Nanobody design against barstar from Actinomadura luteofluorescens

This site on barstar, a ribonuclease inhibitor, mixes acidic side chains with arginines and hydrophobic groups along its helices. A binder has to cover the hydrophobic surface while giving nearby charges partners to replace the water they lose. All structures and binding effects described here come from computation, and none has been measured.

The target sequence is: MTSLPPWLTLTSDPVRAAVDGHACRTRAAFFRAAARALGFPDYFGHNWDAFLDCLRDLDRPALTVAHADELLAEEDLRQLAILLEILAEWEVPTTFAAASERMPALRTRLAAALP

The starting nanobody is: QVQLQESGGGLVQAGGSLTLSCAVSGLTRPPKASGWFRQAPGKEREFVAAINWGGGSTYYTDSVKGRFTISRDNAKNTVFLQMNSLKPEDTAVYYCAARQYSLYGGTIREDDFKYWGQGTQVTVSS

Co-folded model of the target and the binder:
């Protein structure tokens, strides 16, 4: 197991999160929540190319996710892999929060989704 | 302005070969994945082949495996589709597509590609 990339922090501490993984188990829900949280424009197309373009146009974006073990959990693991690729490409500071008892599940999903 | 320009289409007899090319220009960031789709008359557009620009891993629809080869030249920002042992059922308009995130396998859908060429006609006569 390699160490976490520098842009990603895992925590069991309480966080003030803009994205709730419990509410974002699907890709569609994640795009809606991310658009609100990051202030994407009204023409955001709710697909990964649009997501990465909108992130690029932001000034120093950052992402905090509560219940991160549930993020995209109803999707194929490849969807999480795509999200992590995009965040890594722009080194978007990202915090994934989960309860201590859920942290092993989160780490397992991340290990499988990271290249 | 992003442009994908296909070339190399034409008329060929069954059993013949063609090479399609797709030059990519105008992207502020290089594409991460490119592919070929085709649309026969009266049918929906279908996936043919795709390639990751990094690492070069490739994906094919079953009906073209062993006959078609996708490749790329990173220096020229060009993707190629070598089509061998062509059959009349390969007759279609072939479209180049690209996106700015990688392929991870699974079902490859046209809805996942943002950038598209105008298409080039391939006609295979019997």
């Amino acid at each position: 197991m390699t160490s976490l990339p520098p842009w990603l922090t895992l925590t069991s501490d309480p966080v003030r999160a803009a994205v709730d993984g419990h509410a974002c188990r699907t890709r569609a829900a994640f795009f809606r929540a991310a658009a609100r949280a990051l202030g994407f424009p009204d023409y955001f197309g709710h697909n990964w190319d649009a997501f990465l373009d909108c992130l690029r146009d932001l000034d120093r974006p950052a992402l905090t996710v509560a219940h991160a073990d549930e993020l995209l959990a109803e999707e194929d693991l490849r969807q999480l892999a795509i999200l992590l690729e995009i965040l890594a490409e722009w080194e978007v500071p990202t915090t994934f929060a989960a309860a201590s008892e859920r942290m092993p599940a989160l780490r397992t999903r991340l290990a499988a989704a990271l290249p | 302005q992003v442009q994908l320009q296909e070339s190399g289409g034409g008329l060929v007899q069954a059993g013949g070969s063609l090479t399609l090319s797709c030059a990519v220009s105008g992207l502020t960031r290089p594409p991460k994945a490119s592919g070929w789709f085709r649309q026969a008359p009266g049918k929906e557009r279908e996936f043919v082949a795709a390639i990751n620009w990094g690492g070069g891993s490739t994906y094919y629809t079953d009906s073209v495996k062993g006959r078609f080869t996708i490749s790329r030249d990173n220096a020229k920002n060009t993707v190629f589709l070598q089509m061998n042992s062509l059959k009349p059922e390969d007759t279609a308009v072939y479209y180049c597509a690209a996106r700015q995130y990688s392929l991870y396998g699974g079902t490859i859908r046209e809805d996942d590609f943002k950038y598209w060429g105008q298409g080039t006609q391939v006609t295979v006569s019997s």

Numbering is sequential along each chain, with no antibody scheme applied. The binder's CDR3 lies across the target's W48, D49, L52, R78, A81, I82 and E85, while CDR1 meets D53, R56, E89 and W90. Every change is in the binder, and each mutant is compared with the reference, the best design up to that point.

The first mutant combines K32R in CDR1 with G54L in CDR2. K32 forms a salt bridge with the target's E89, and G54 has no lasting contact. Predicted affinity is higher, and this mutant becomes the reference. R32 keeps the bridge, L54 stays off the target, and the binder's Q100 gains hydrogen bonds to the target's D49 and D53. Arginine's broad charged group may suit the acidic surface, though either change could be responsible.

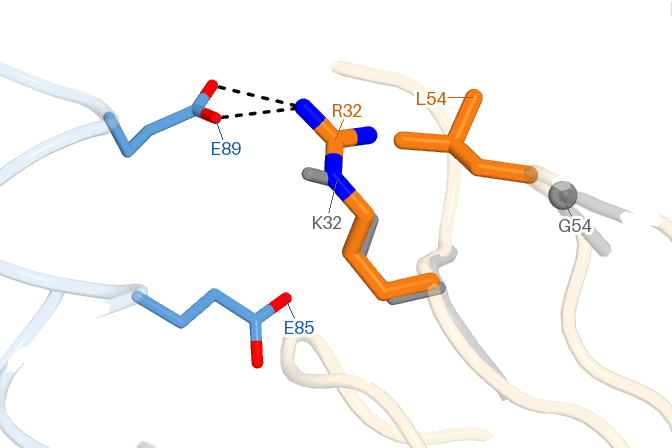
K32R and G54L with target E85 and E89, showing old side chains in gray, new ones in orange and target residues in blue. Dashes in these pictures mark polar contacts in a single prediction; the text goes by what most predictions agree on, which may be fewer bonds.

T28D and S102R replace a CDR1 threonine that hydrogen-bonds to the target's R56 and a CDR3 serine that hydrogen-bonds to its E85. The result is a large predicted loss, with no reliable binding position. Both new charges look complementary on paper, but arginine may be too long for a spot where serine sits close against E85.

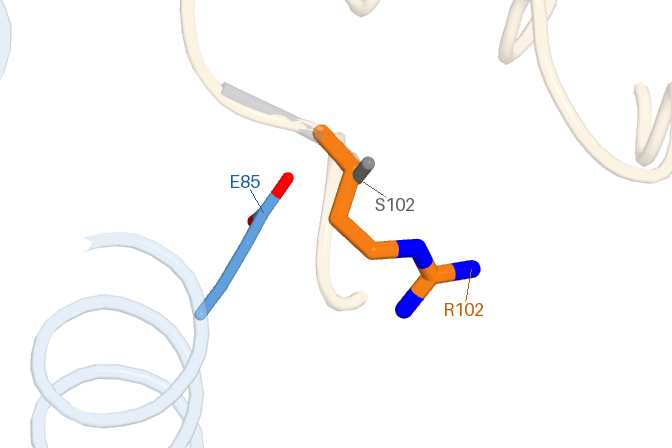
S102R near target E85, with the mutant laid onto the earlier design's pose.

Q100D comes with K114P, both in CDR3. Q100 hydrogen-bonds to the target's D49 and D53 and rests on L52, while K114 lies against D49 and pairs with D53. By the model, this mutant is far less likely to bind, and its placement is uncertain. Aspartate would bring negative charge to an acidic patch, and proline could distort the loop.

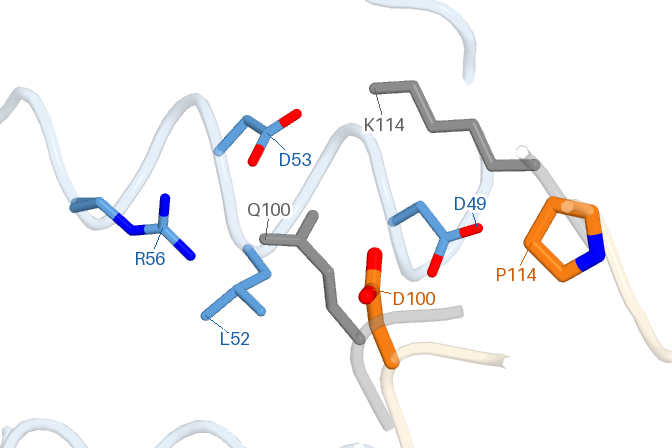
Q100D and K114P beside target D49, L52, D53 and R56.

S34M enlarges a CDR1 residue that has no stable contact with the target. It is predicted to be severely damaging on this reference, leaving no well-defined complex. The contacts do not explain why.

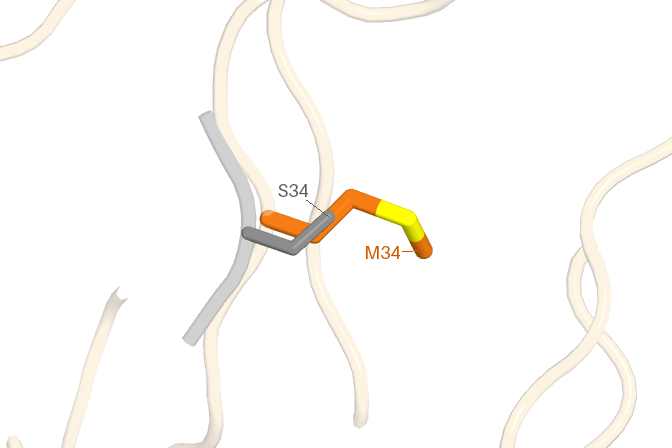
S34M, with no target residue near enough to draw.

Y104F and Y115F each remove a hydroxyl from CDR3. Y104 lies against the target's R78, A81 and I82 and hydrogen-bonds to E85, whereas Y115 only grazes D49 and D53. Predicted affinity is much lower, and the model cannot settle on a pose. Loss of the bond to E85 is a plausible cause, although Y115F may contribute.

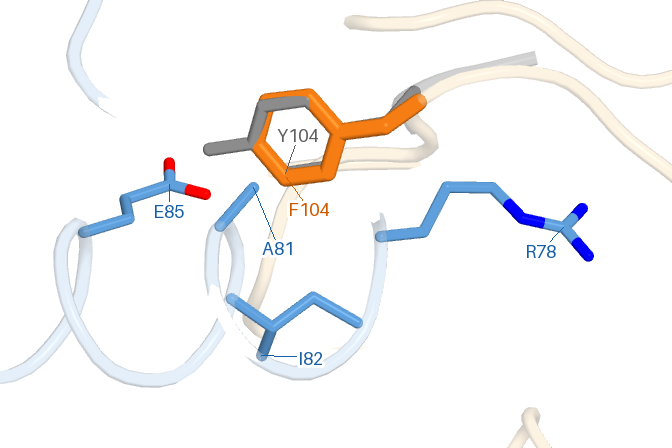
Y104F with target R78, A81, I82 and E85.

Q100E and Y101H alter the glutamine bonded to the target's D49 and D53 and the tyrosine nestled against its W48, D49 and I82. A large predicted loss follows, without a dependable pose. Glutamate keeps glutamine's shape but trades a hydrogen-bond donor for a charge that should repel the aspartates. Histidine also offers less hydrophobic surface than tyrosine.

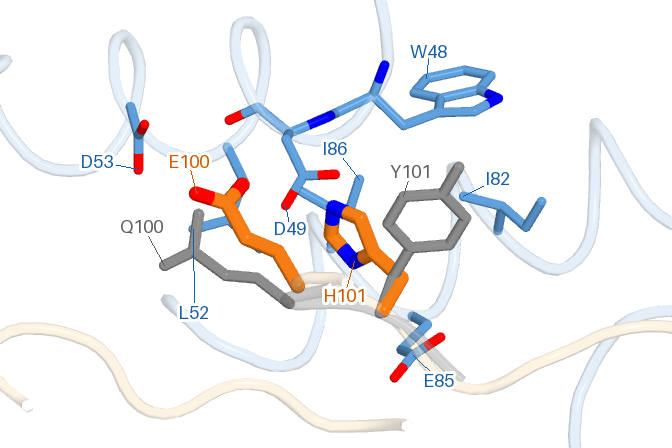
Q100E and Y101H on the earlier design's pose, among target W48, D49, L52, D53, I82, E85 and I86.

In R99Y with Y104D, the outgoing CDR3 residues are an arginine that brushes the target's D49 and the tyrosine spanning R78, A81, I82 and E85. The pair is predicted to be very damaging, and no convincing complex forms. Aspartate would probably leave the hydrophobic patch uncovered and clash in charge with E85, while R99Y removes a positive charge near D49.

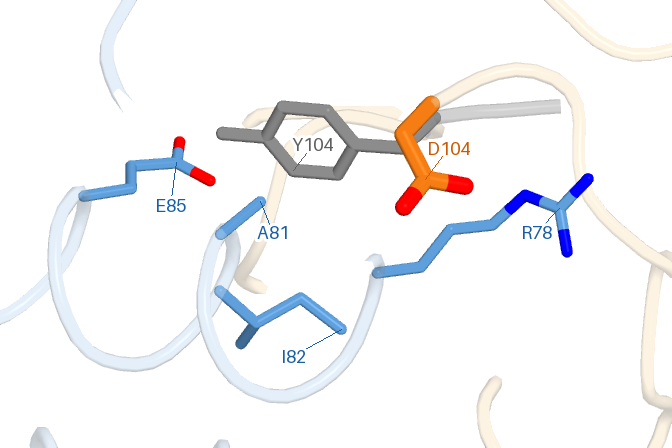
Y104D on the earlier design's pose, with target R78, A81, I82 and E85.

Q100M and Y104I put nonpolar side chains in place of those that hydrogen-bond to the target's D49 and D53 and to its E85, respectively. The model finds binding far less likely and gives no trustworthy arrangement. Both replacements could still cover hydrophobic surface, but neither can donate a side-chain hydrogen bond, which may leave the acids without partners.

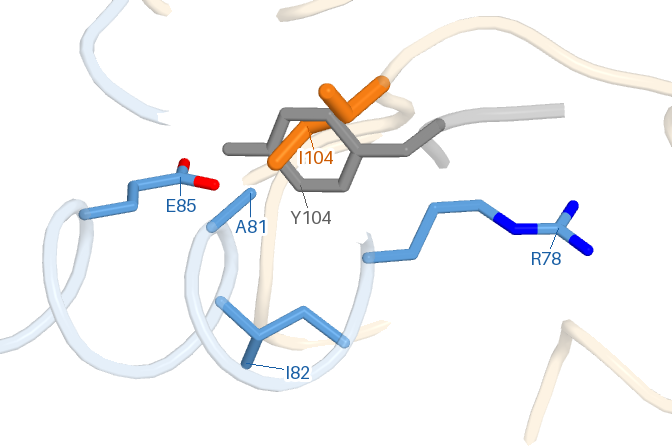
Y104I next to target R78, A81, I82 and E85.

G105T adds a branched side chain at a CDR3 glycine that only just reaches the target's R78. Predicted affinity falls steeply, and the binder has no clear position. With so little direct contact at stake, the loop may depend on glycine's small size or its access to unusual backbone angles.

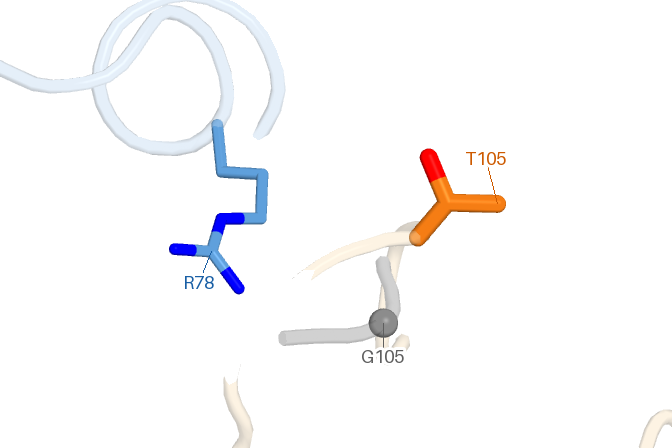
G105T near target R78.

Q100Y and G105S change the glutamine lying among the target's D49, L52 and D53 and that same glycine by R78. This is a large predicted loss, again with an unresolved pose. A rigid ring may not reproduce glutamine's hydrogen bonds, and even serine may be too much at position 105.

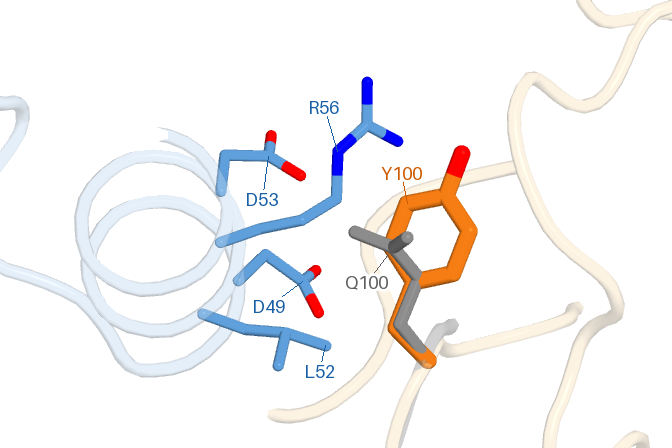
Q100Y with target D49, L52, D53 and R56.

W53R changes a CDR2 tryptophan with no persistent target contact, and the accompanying K114A shortens the lysine that touches the target's D49 and pairs with its D53. Together they give a predicted gain and become the reference. A114 still touches D49, the binder's R53 makes no steady contact, and its R32 now bridges to the target's E85 as well. The lysine's salt bridge is therefore dispensable in this setting. A small shift favoring R32 may explain the gain, but the two changes are not separated.

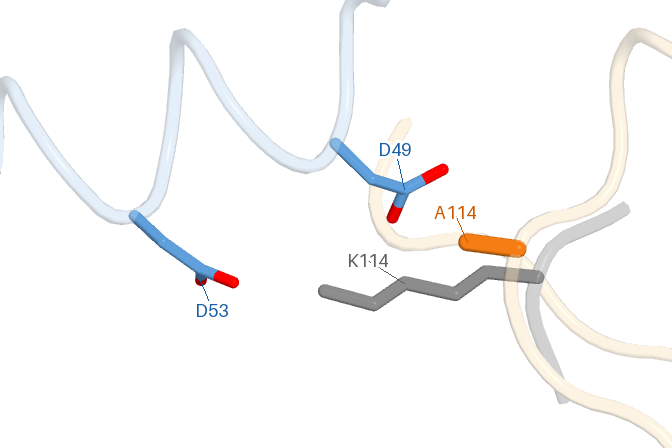
K114A beside target D49 and D53.

R99Y is next paired with G105Q, replacing residues that lightly touch the target's D49 and R78, respectively. Predicted affinity is far lower, and the model fails to place the binder with confidence. Each position has already appeared in a heavy predicted loss, so both may help shape CDR3, although R99Y is never tested alone.

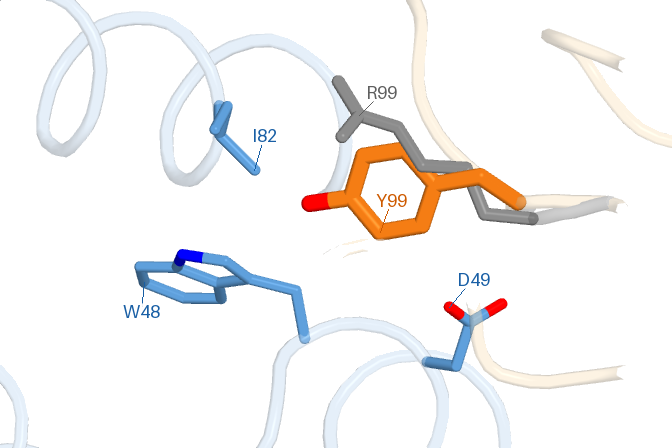
R99Y on the earlier design's pose, near target W48, D49 and I82.

R29M and S102T affect a CDR1 arginine that now pairs with the target's E89 and leans on W90, and the serine bonded to its E85. The combination is predicted to be highly damaging, with no secure pose. Methionine cannot form the salt bridge, and threonine keeps a hydroxyl but adds a methyl that may crowd the approach to E85.

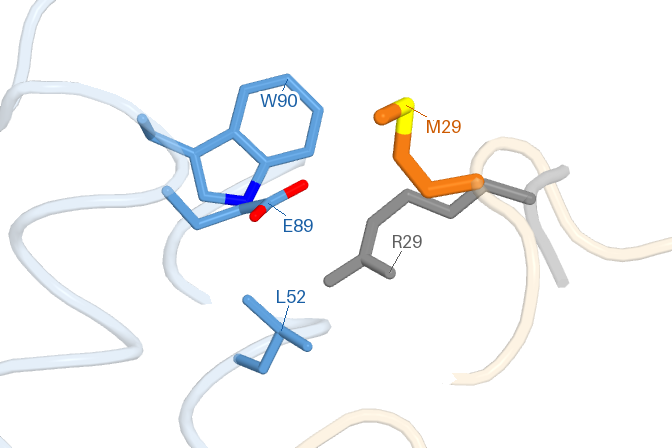
R29M with target L52, E89 and W90.

G55D introduces an acid at a CDR2 position that has no regular contact with the target. The change is predicted to be advantageous and is carried into the reference. D55 does not engage the target either, so the contacts offer no explanation. An effect on the loop itself, close to the binder's R53, is possible.

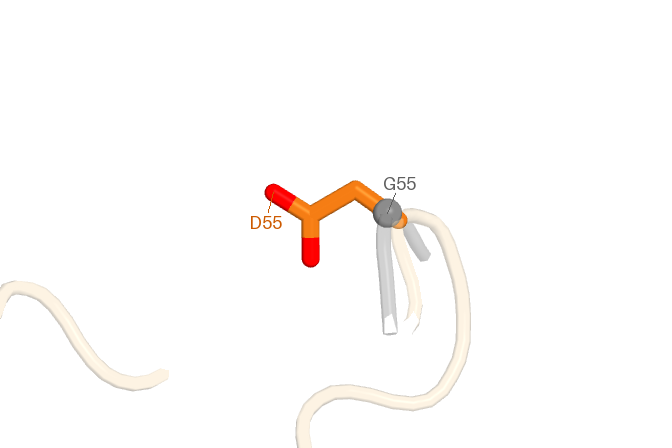
G55D, with no target residue within drawing range.

S102A and G105V replace the serine that holds the target's E85 and the glycine at the edge of its R78. This mutant is much less likely to bind, by the model. It adopts a different pose, in which A102 touches the target's D49 and A50 and makes a backbone hydrogen bond to D53, while V105 meets Y43. Losing the hydroxyl, restricting the loop, or both may undermine the original arrangement.

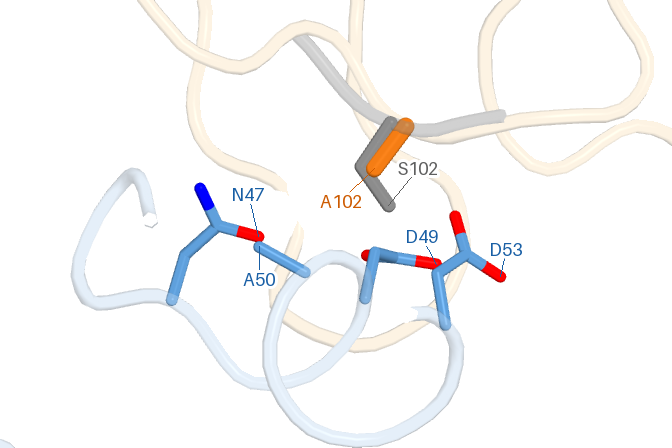
S102A with target N47, D49, A50 and D53, with the old binder laid onto the new pose.

E110P changes a CDR3 glutamate that has no sustained target contact. It is predicted to be tolerated, with about the same affinity, and the reference stays as it is. P110 also remains clear of the target, suggesting that this part of the loop can lose a charge and accept a constrained backbone.

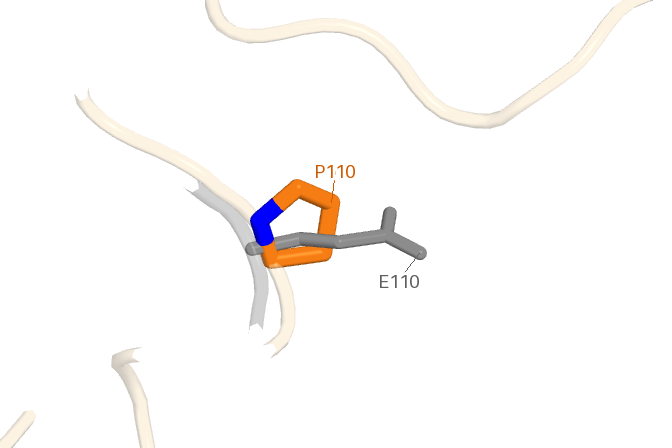
E110P, with no target residue close enough to show.

S34M is then combined with E110P, at positions where neither original residue holds the target. Predicted affinity is essentially unchanged, and the pair is not adopted. Neither new residue makes a stable contact. Since S34M alone gives a large predicted loss on an earlier reference, its effect seems to depend on the surrounding sequence, whether through E110P or the changes adopted since.

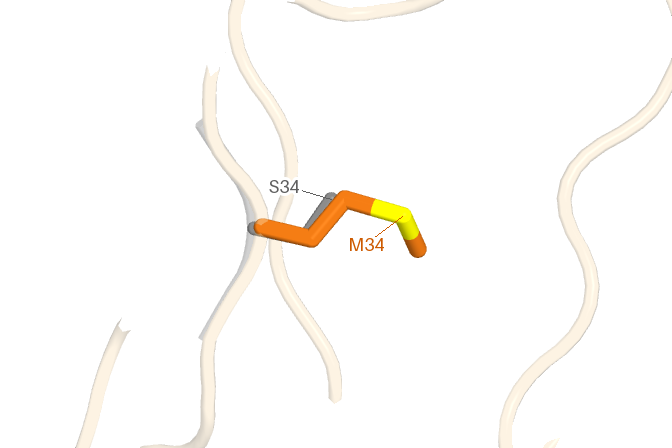
S34M, with no target residue nearby to display.

The best design overall carries K32R, W53R, G54L, G55D and K114A. Its predicted affinity is far higher than that of the starting nanobody, and its interface is modelled with confidence.

Its sequence is: QVQLQESGGGLVQAGGSLTLSCAVSGLTRPPRASGWFRQAPGKEREFVAAINRLDGSTYYTDSVKGRFTISRDNAKNTVFLQMNSLKPEDTAVYYCAARQYSLYGGTIREDDFAYWGQGTQVTVSS

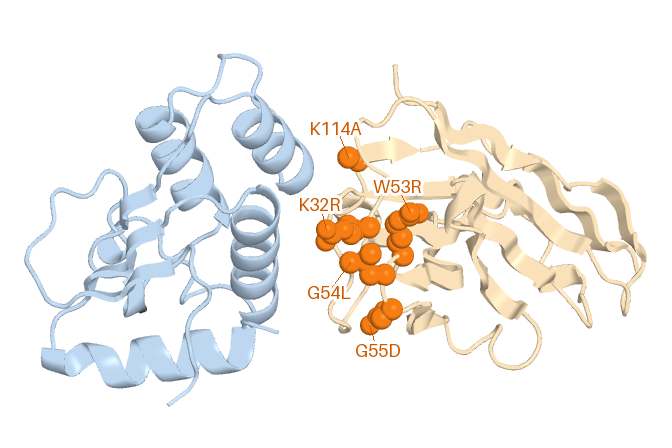
The final complex, with the target in pale blue, the binder in pale orange and side chains that differ from the start as orange spheres.

The predictions favor a CDR3 that combines hydrophobic cover with hydrogen-bond donors for the target's acids. The binder's Q100 supplies a neutral amide to D49 and D53 while resting on L52, and its Y101 puts an aromatic ring against W48 and I82. Its small S102 and the hydroxyl of Y104 both hold the target's E85, with the Y104 ring covering R78, A81 and I82. Around this core, the model favors complementary charges: the binder's R29 and R32 meet the target's E89, R32 also reaches E85, and the binder's D112 pairs with the target's R27. Alanine suffices at binder position 114, and the adopted CDR2 changes make no steady contact.

The predictions argue against acids at binder positions 100 and 104, removing donors at 100, 102 or 104, enlarging S102, and replacing G105. Most of this evidence comes from paired changes, and among these positions only G105 is tested alone.